Designing a minibinder against PncC

The target was the bacterial nicotinamide-nucleotide amidohydrolase PncC.

Target sequence: MREHLSNGYDCDMSDSALLEAAKVLADHSLAKGLRVTVAESCTGGWLAKCCTDLPGSSDWFECGWVTYSNEAKSQSLGVDPELIRQEGAVSQAVVEAMAAGALERAQCDLACAISGVAGPSGGTESAPVGCVWFAFLRTGEEMRSERRDFPGGRDTVRRESVLHALRRLAEEISL

Starting binder: RSFEKFYRWADRQREQNEELLERMRARGASPAELEAFRSHFDAFMGPLIAFVDRRKARYEAARR

Structure prediction before any mutation:
């Protein structure tokens, strides 16, 4: 059986991008002696998986949460149910609360949270399919949060979210 | 590292929380609902601020 070249394996190149982004994050974290935690929803644990793909990840990666339900966000990370009711789970306010809760609970230096609508359904007017909120909190720094709108299907939205988070985490350390 | 950026963010969270309380009041939320919401905010933010305070103290001690 012949190996296929890059033109038939674009998803393999995407997975290489995830690994490379994780390597950069690991290098930055180790260089600064920082410990990292993550709180995921729509990405289902994929960000944490990427962080732990590398040998020696326990030297910089602390833990992660997959708070897929609204109740899990409240019970595991302390996000107020009323905040979720008022703002929606895919919102700036909720993703910032997730990052803050994760940072404190993990006693870490840097937290990232992700909440979004991967699809194919589940979108709303304020958070359509492909809408993903990110929050980044480094101990002692200001919360930074942002929205991205990714095209494509469920797997693409989730993959692009993980890649974005890995790169932005590395940038937060460099700032 | 400046810790003042975090404290400014925390202050903005308190302001936003007060705005949410006012919206709840305007919609007729009961006193018990308002108190629970306020108490939850304090229970969430208090430990976070305390954690950051401890990290700030550790950072300052290491620079002495």
């Amino acid at each position: 059986m012949r190996e296929h070249l890059s033109n038939g394996y674009d998803c393999d190149m995407s997975d290489s991008a995830l690994l490379e982004a994780a390597k950069v994050l690991a290098d930055h974290s180790l260089a600064k002696g920082l410990r990292v935690t993550v709180a995921e929803s729509c990405t289902g644990g994929w960000l944490a998986k990427c962080c732990t793909d590398l040998p020696g990840s326990s030297d910089w990666f602390e833990c992660g949460w997959v708070t897929y339900s609204n109740e899990a966000k409240s019970q595991s990370l302390g996000v107020d149910p009323e905040l979720i009711r008022q703002e929606g789970a895919v919102s700036q306010a909720v993703v910032e609360a997730m990052a803050a809760g994760a940072l404190e609970r993990a006693q870490c230096d840097l937290a990232c949270a992700i909440s979004g609508v991967a699809g194919p359904s589940g979108g709303t007017e304020s958070a359509p399919v492909g809408c993903v909120w990110f929050a980044f909190l480094r101990t002692g720094e200001e919360m930074r949060s942002e929205r991205r709108d990714f095209p494509g299907g469920r797997d693409t939205v989730r993959r692009e979210s993980v890649l974005h988070a890995l790169r932005r985490l590395a940038e937060e350390i460099s700032l | 590292r400046s810790f003042e950026k975090f404290y400014r963010w925390a202050d903005r969270q308190r302001e936003q929380n007060e705005e949410l309380l006012e919206r709840m009041r305007a919609r007729g939320a009961s006193p018990a609902e308002l108190e629970a919401f306020r108490s939850h905010f304090d229970a969430f933010m208090g430990p976070l601020i305390a954690f950051v305070d401890r990290r700030k103290a550790r950072y300052e001690a290491a620079r002495r």

All structures and changes in binding described here were predicted by computer, and none was measured in the lab.

The first variant was R27Y+F44E, which would seem to leave predicted affinity far lower. In the starting design, the binder's Arg27, in helix 1, formed a salt bridge with the target's Glu82, while Phe44, in helix 2, lay against the target's Gly78, Ala97, Ala100 and Gly101. The variant had no reliable docked position. Burying a carboxylate on such a nonpolar patch was probably costly, although the two mutations could not be separated.

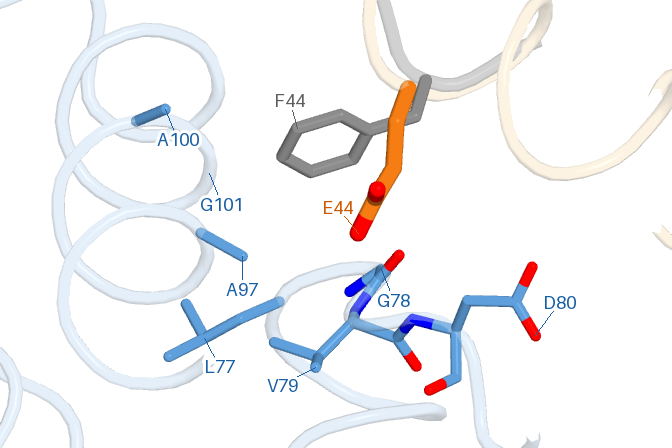
F44E laid onto the earlier pose near target Gly78, Ala97, Ala100 and Gly101, with the old side chain gray, the new one orange and target residues blue. In every panel, a dashed line is a polar contact in that particular model; the text follows the consensus of the predictions, so the two can differ.

Per the model, K5G probably enhanced recognition of the target. Lys5, in helix 1, had rested on the target's Glu142, close to the like charge of its Arg144. Glycine only grazed that loop, and the binder's Arg8 gained a salt bridge with Glu142. Removing the lysine may have relieved repulsion and made room for this pairing. The variant became the parent, the design on which subsequent mutations were made.

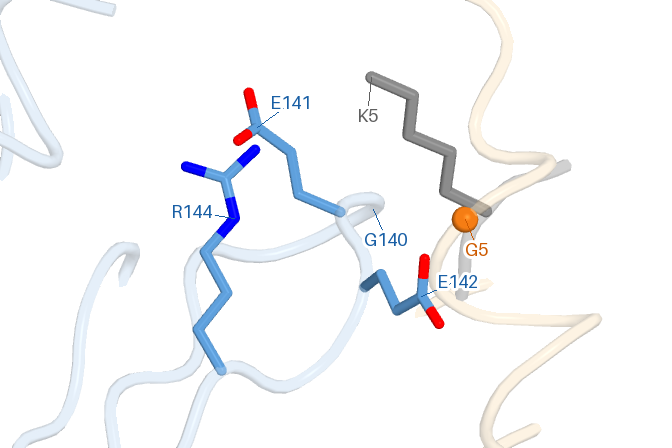
K5G beside target Gly140, Glu141, Glu142 and Arg144.

In the G5R variant, the predicted bond with the target was weaker than in the parent. Arg5 gained a salt bridge with the target's Glu141, but it brought positive charge back near Arg144, and the binder's Arg8 lost its bridge to Glu142. A new salt bridge need not repay what it disturbs.

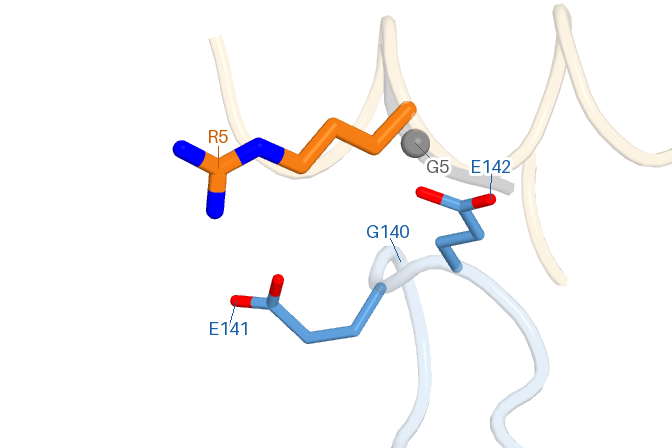
G5R beside target Gly140, Glu141 and Glu142.

Against the parent, R27L+H40R was predicted to leave binding about the same. Leu27 gave up the bridge to the target's Glu82. In helix 2, His40 had hydrogen-bonded to the backbone of the target's Gly78, whereas Arg40 formed a salt bridge with Asp80. Gains and losses may have cancelled, and the parent was kept.

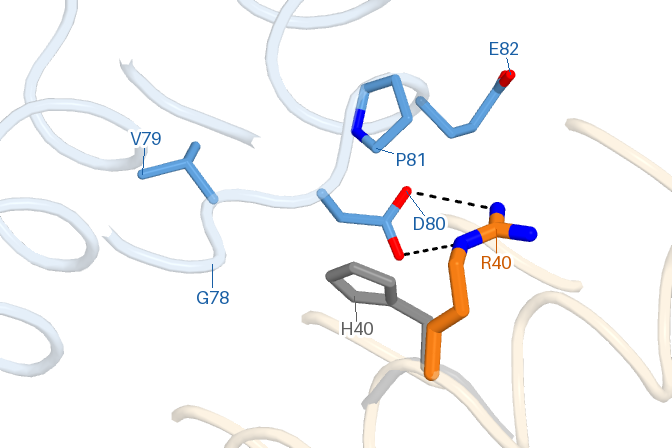
H40R beside target Gly78, Asp80 and Glu82.

It would seem that R55K left modelled affinity about where it was. Like the arginine, Lys55 in helix 2 paired with the target's Asp109 and leaned on Thr139, but it lacked the hydrogen bond to the backbone of Gln107. That bond appeared dispensable with the charge preserved. Arg55 stayed.

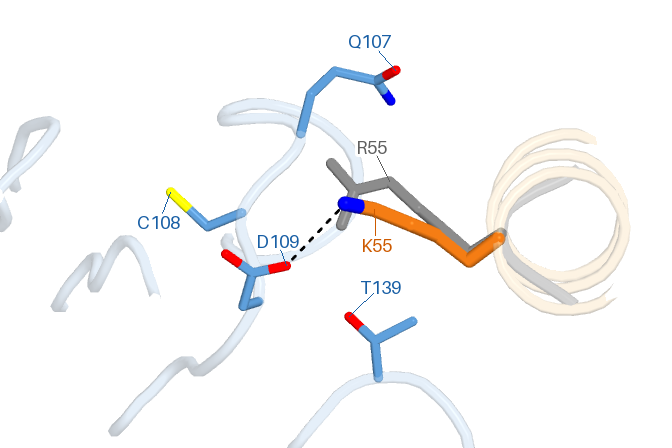
R55K beside target Gln107, Asp109 and Thr139.

Per the model, G5K+H40Q probably impaired recognition severely. No dependable pose emerged, so the new contacts were unknown. Lys5 undid the earlier gain, but the starting design had docked with that lysine, which suggests that replacing His40 beside the target's Gly78 and Asp80 also mattered.

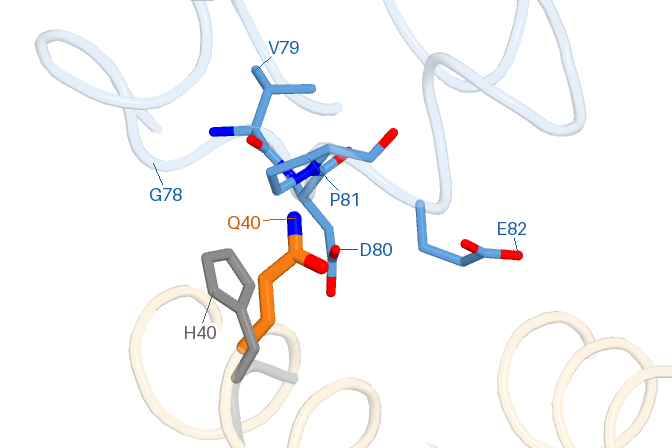
H40Q laid onto the earlier pose near target Gly78 and Asp80.

In the R27I variant, the predicted bond was far weaker than in the parent, and the binder could not be placed with confidence. Isoleucine cannot pair with the target's Glu82, but neither could leucine, which had been tolerated alongside H40R. Isoleucine's branching near the backbone may have suited the helix less well, or Arg40 may have compensated earlier.

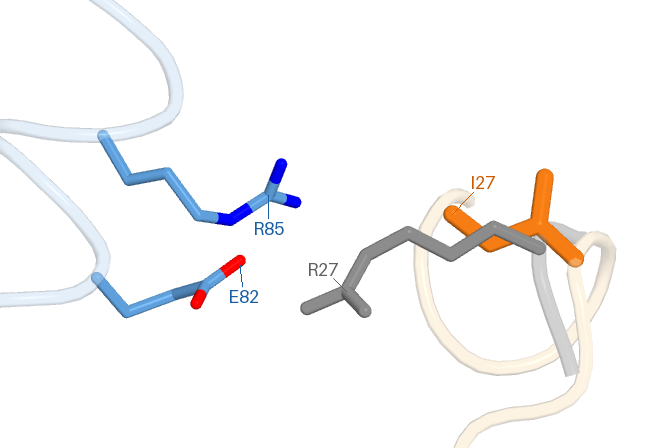
R27I laid onto the earlier pose near target Glu82 and Arg85.

Against the parent, F6Y+R27K was predicted to give a much poorer binder. Phe6, in helix 1, had lain on the target's Gly140 and made a backbone hydrogen bond with Glu141; Tyr6 rested on Leu137 instead. Lys27 lost the Glu82 bridge and only brushed Gln86. Both mutations were chemically conservative, yet both altered contacts, and either could have been responsible.

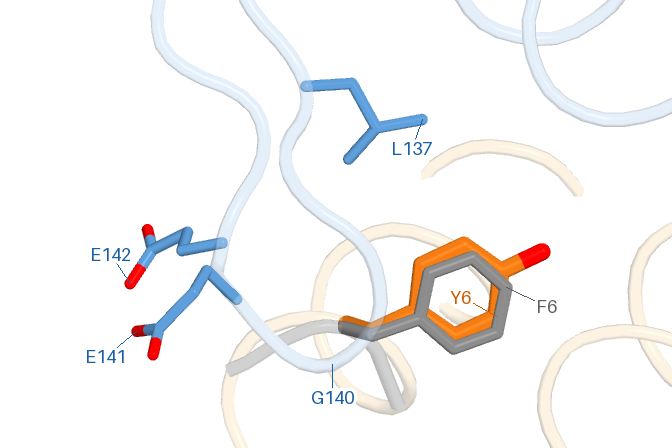
F6Y beside target Leu137, Gly140 and Glu141.

It would seem that R1M left predicted affinity essentially unchanged. The binder's N-terminal arginine had paired with the target's Glu141 while sitting near the positive Arg138. Methionine lost attraction and repulsion together, and the binder's Phe3 gained a backbone hydrogen bond with Gly140. These effects may have balanced, and Arg1 was retained.

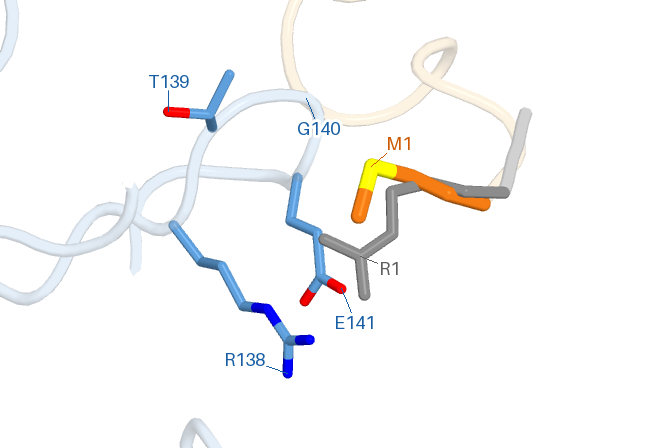
R1M beside target Arg138, Gly140 and Glu141.

Per the model, F51L probably impaired recognition. Phe51, in helix 2, had covered the target's Leu103, Glu104 and Gln107, which the smaller leucine scarcely reached. The binder's Arg55 gained hydrogen bonds to Thr139 and the backbone of Cys108, but these apparently could not replace the ring's packing.

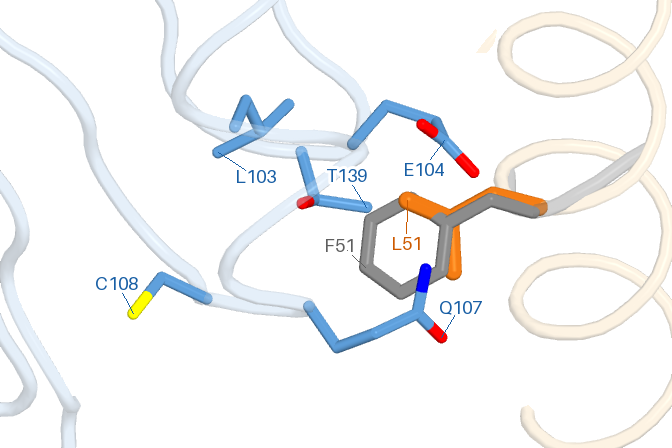
F51L beside target Leu103, Glu104 and Gln107.

In the F3L+R8K variant, the modelled bond was weaker than in the parent. Leu3, in the N-terminal loop, still lay on the target's Gly140, but Lys8, in helix 1, failed to hold the salt bridge with Glu142. The contacts pointed to lysine's shorter reach, though neither mutation was tested alone.

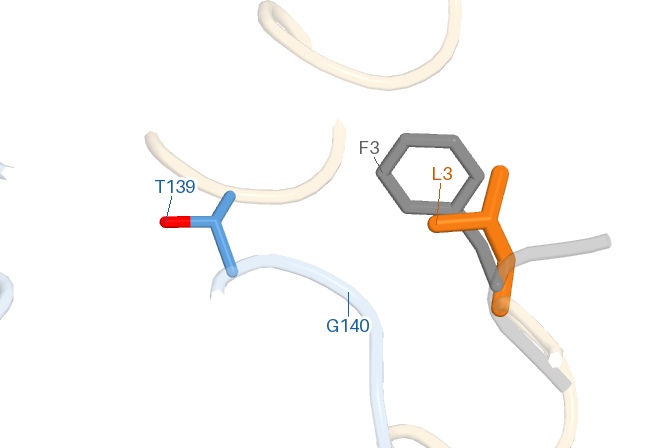
F3L beside target Thr139 and Gly140.

Against the parent, R54S was predicted to leave binding much as before. Arg54, in helix 2, had only skimmed the target's Gln107, and serine made no lasting contact. This peripheral position seemed to contribute little, and the mutation was not kept.

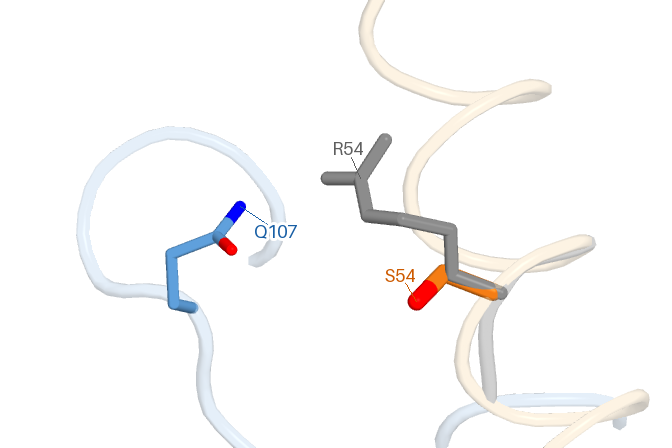
R54S beside target Gln107.

It would seem that F3D left predicted affinity lower. Asp3 made a backbone hydrogen bond with the target's Gly140 but lost the packing that phenylalanine had provided there. Glycine leaves the backbone exposed, offering a surface that probably suits a flat ring better than a small charged group.

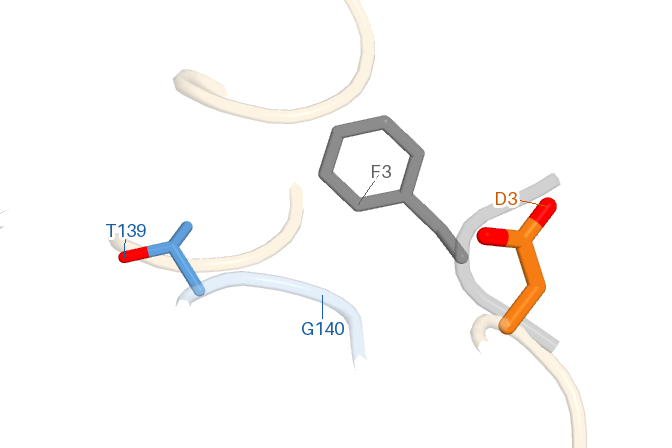
F3D beside target Thr139 and Gly140.

Per the model, F51I probably impaired recognition greatly. Ile51 still touched the target's Glu104 and Gln107 but lost Leu103, while the binder's Arg55 gained a hydrogen bond to Thr139. As with leucine, an aliphatic side chain seemed unable to stand in for the ring. The contacts did not explain why this loss was so large.

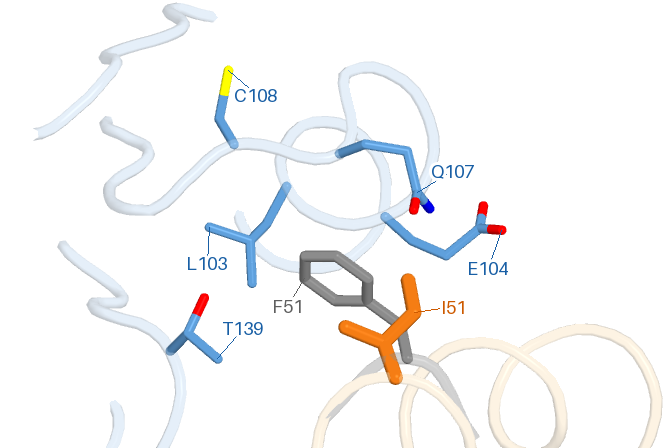
F51I beside target Leu103, Glu104 and Gln107.

In the R1A+F44M variant, the predicted bond was far weaker than in the parent. Ala1 lost the bridge to the target's Glu141, and Met44 kept Gly78 and Ala97 but no longer covered Ala100 and Gly101. Since R1M had been tolerated, the incomplete cover at position 44 was the likelier cause, although it was not isolated.

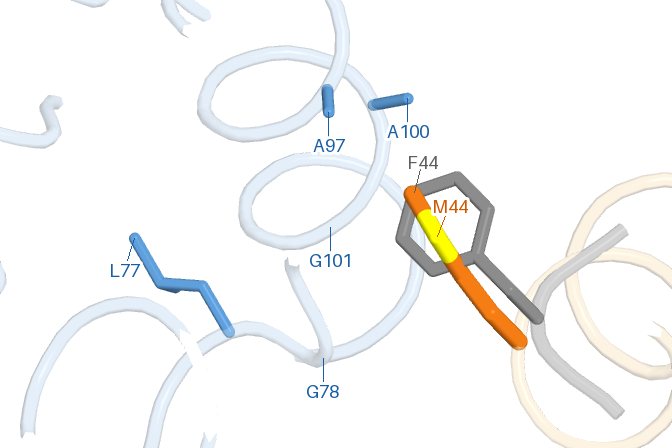
F44M beside target Gly78, Ala97, Ala100 and Gly101.

Against the parent, R27Q+P47R was predicted to give a better binder. Gln27 exchanged the bridge to the target's Glu82, and the like charge of nearby Arg85, for a hydrogen bond with Gln86. Arg47 lay on the target's Glu104 as proline had, despite the nearby Arg105, and replacing a proline may have steadied helix 2. The binder's Phe6 gained a backbone hydrogen bond with Gly140, while its Trp9 and Leu48 lost packing on Ala100 and Glu104, respectively. The credit could not be divided, and both mutations passed into the new parent.

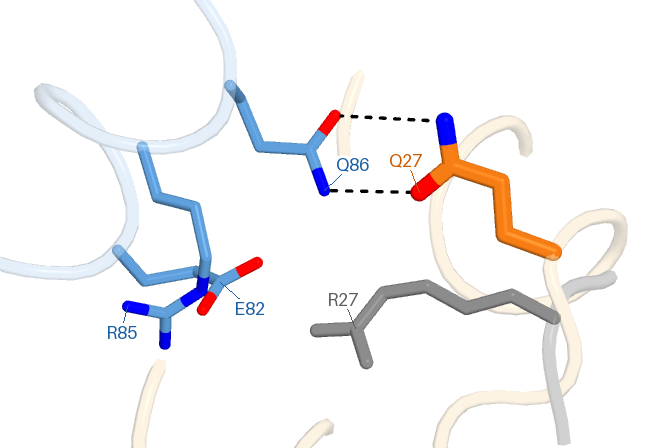
R27Q beside target Glu82, Arg85 and Gln86.

It would seem that F51L, repeated on this parent, left modelled affinity lower. Leu51 held the target's Leu103 but lost Glu104 and Gln107, and the binder's Phe6 lost its backbone bond with Gly140. New contacts elsewhere, including a salt bridge from the binder's Arg47 to Glu104, did not make up the difference.

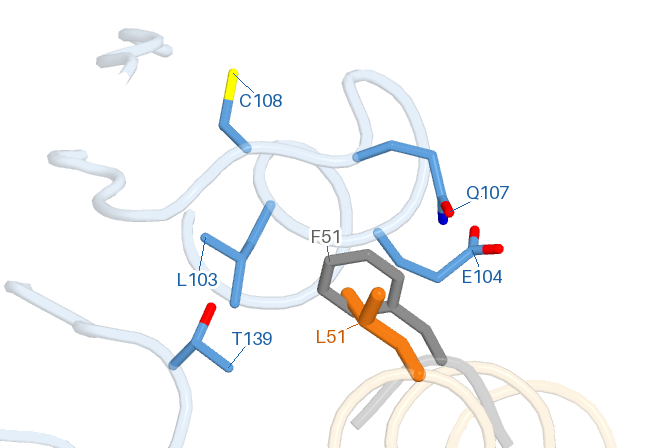
F51L beside target Leu103, Glu104 and Gln107.

Per the model, R47M+F51L probably impaired recognition. Met47 stayed on the target's Glu104 and removed the like charge near Arg105, but Leu51 again reached only Leu103, and the binder's Arg8 lost its bridge to Glu142. Because F51L alone had already been unfavorable, this said little about methionine at position 47.

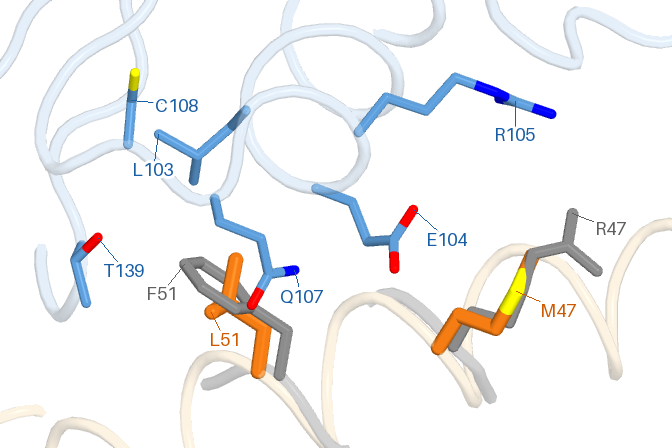
R47M+F51L beside target Leu103, Glu104, Arg105 and Gln107.

The best design overall was K5G+R27Q+P47R, with a confidently modelled interface and far better predicted binding than the starting design.

Final binder: RSFEGFYRWADRQREQNEELLERMRAQGASPAELEAFRSHFDAFMGRLIAFVDRRKARYEAARR

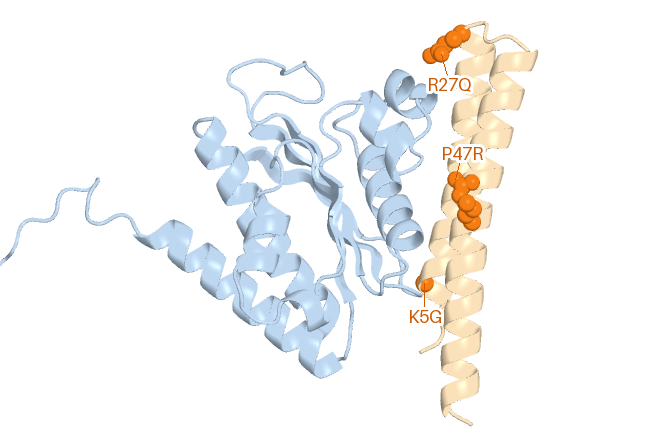
The final complex, with the target pale blue, the binder pale orange and the side chains that differ from the start as orange spheres.

The predictions favored aromatic side chains over this target's nonpolar patches. The clearest case was the binder's Phe51 on the target's Leu103, Glu104 and Gln107, where leucine and isoleucine both fell short. Phe3 on the Gly140 loop also outperformed aspartate. Phe44 on the glycine and alanine patch and Phe6 on Gly140 appeared important, though they were only changed in pairs. The binder's Trp9 on the target's Met143, and its Phe37 on Asp80, Glu82 and Leu83, added packing but were never varied.

Among polar contacts, the predictions favored the binder's Arg8 opposite the target's Glu142, arginine or lysine at position 55 opposite Asp109, and Gln27 opposite Gln86 together with arginine in place of Pro47. Histidine suited position 40 beside the target's Asp80, as did arginine when paired with Leu27. Positions 1 and 54 tolerated the single mutations tried. The choices to avoid were a long positive side chain at position 5 near the target's Arg144, where glycine did best, isoleucine at position 27, and replacement of the phenylalanines that covered the target.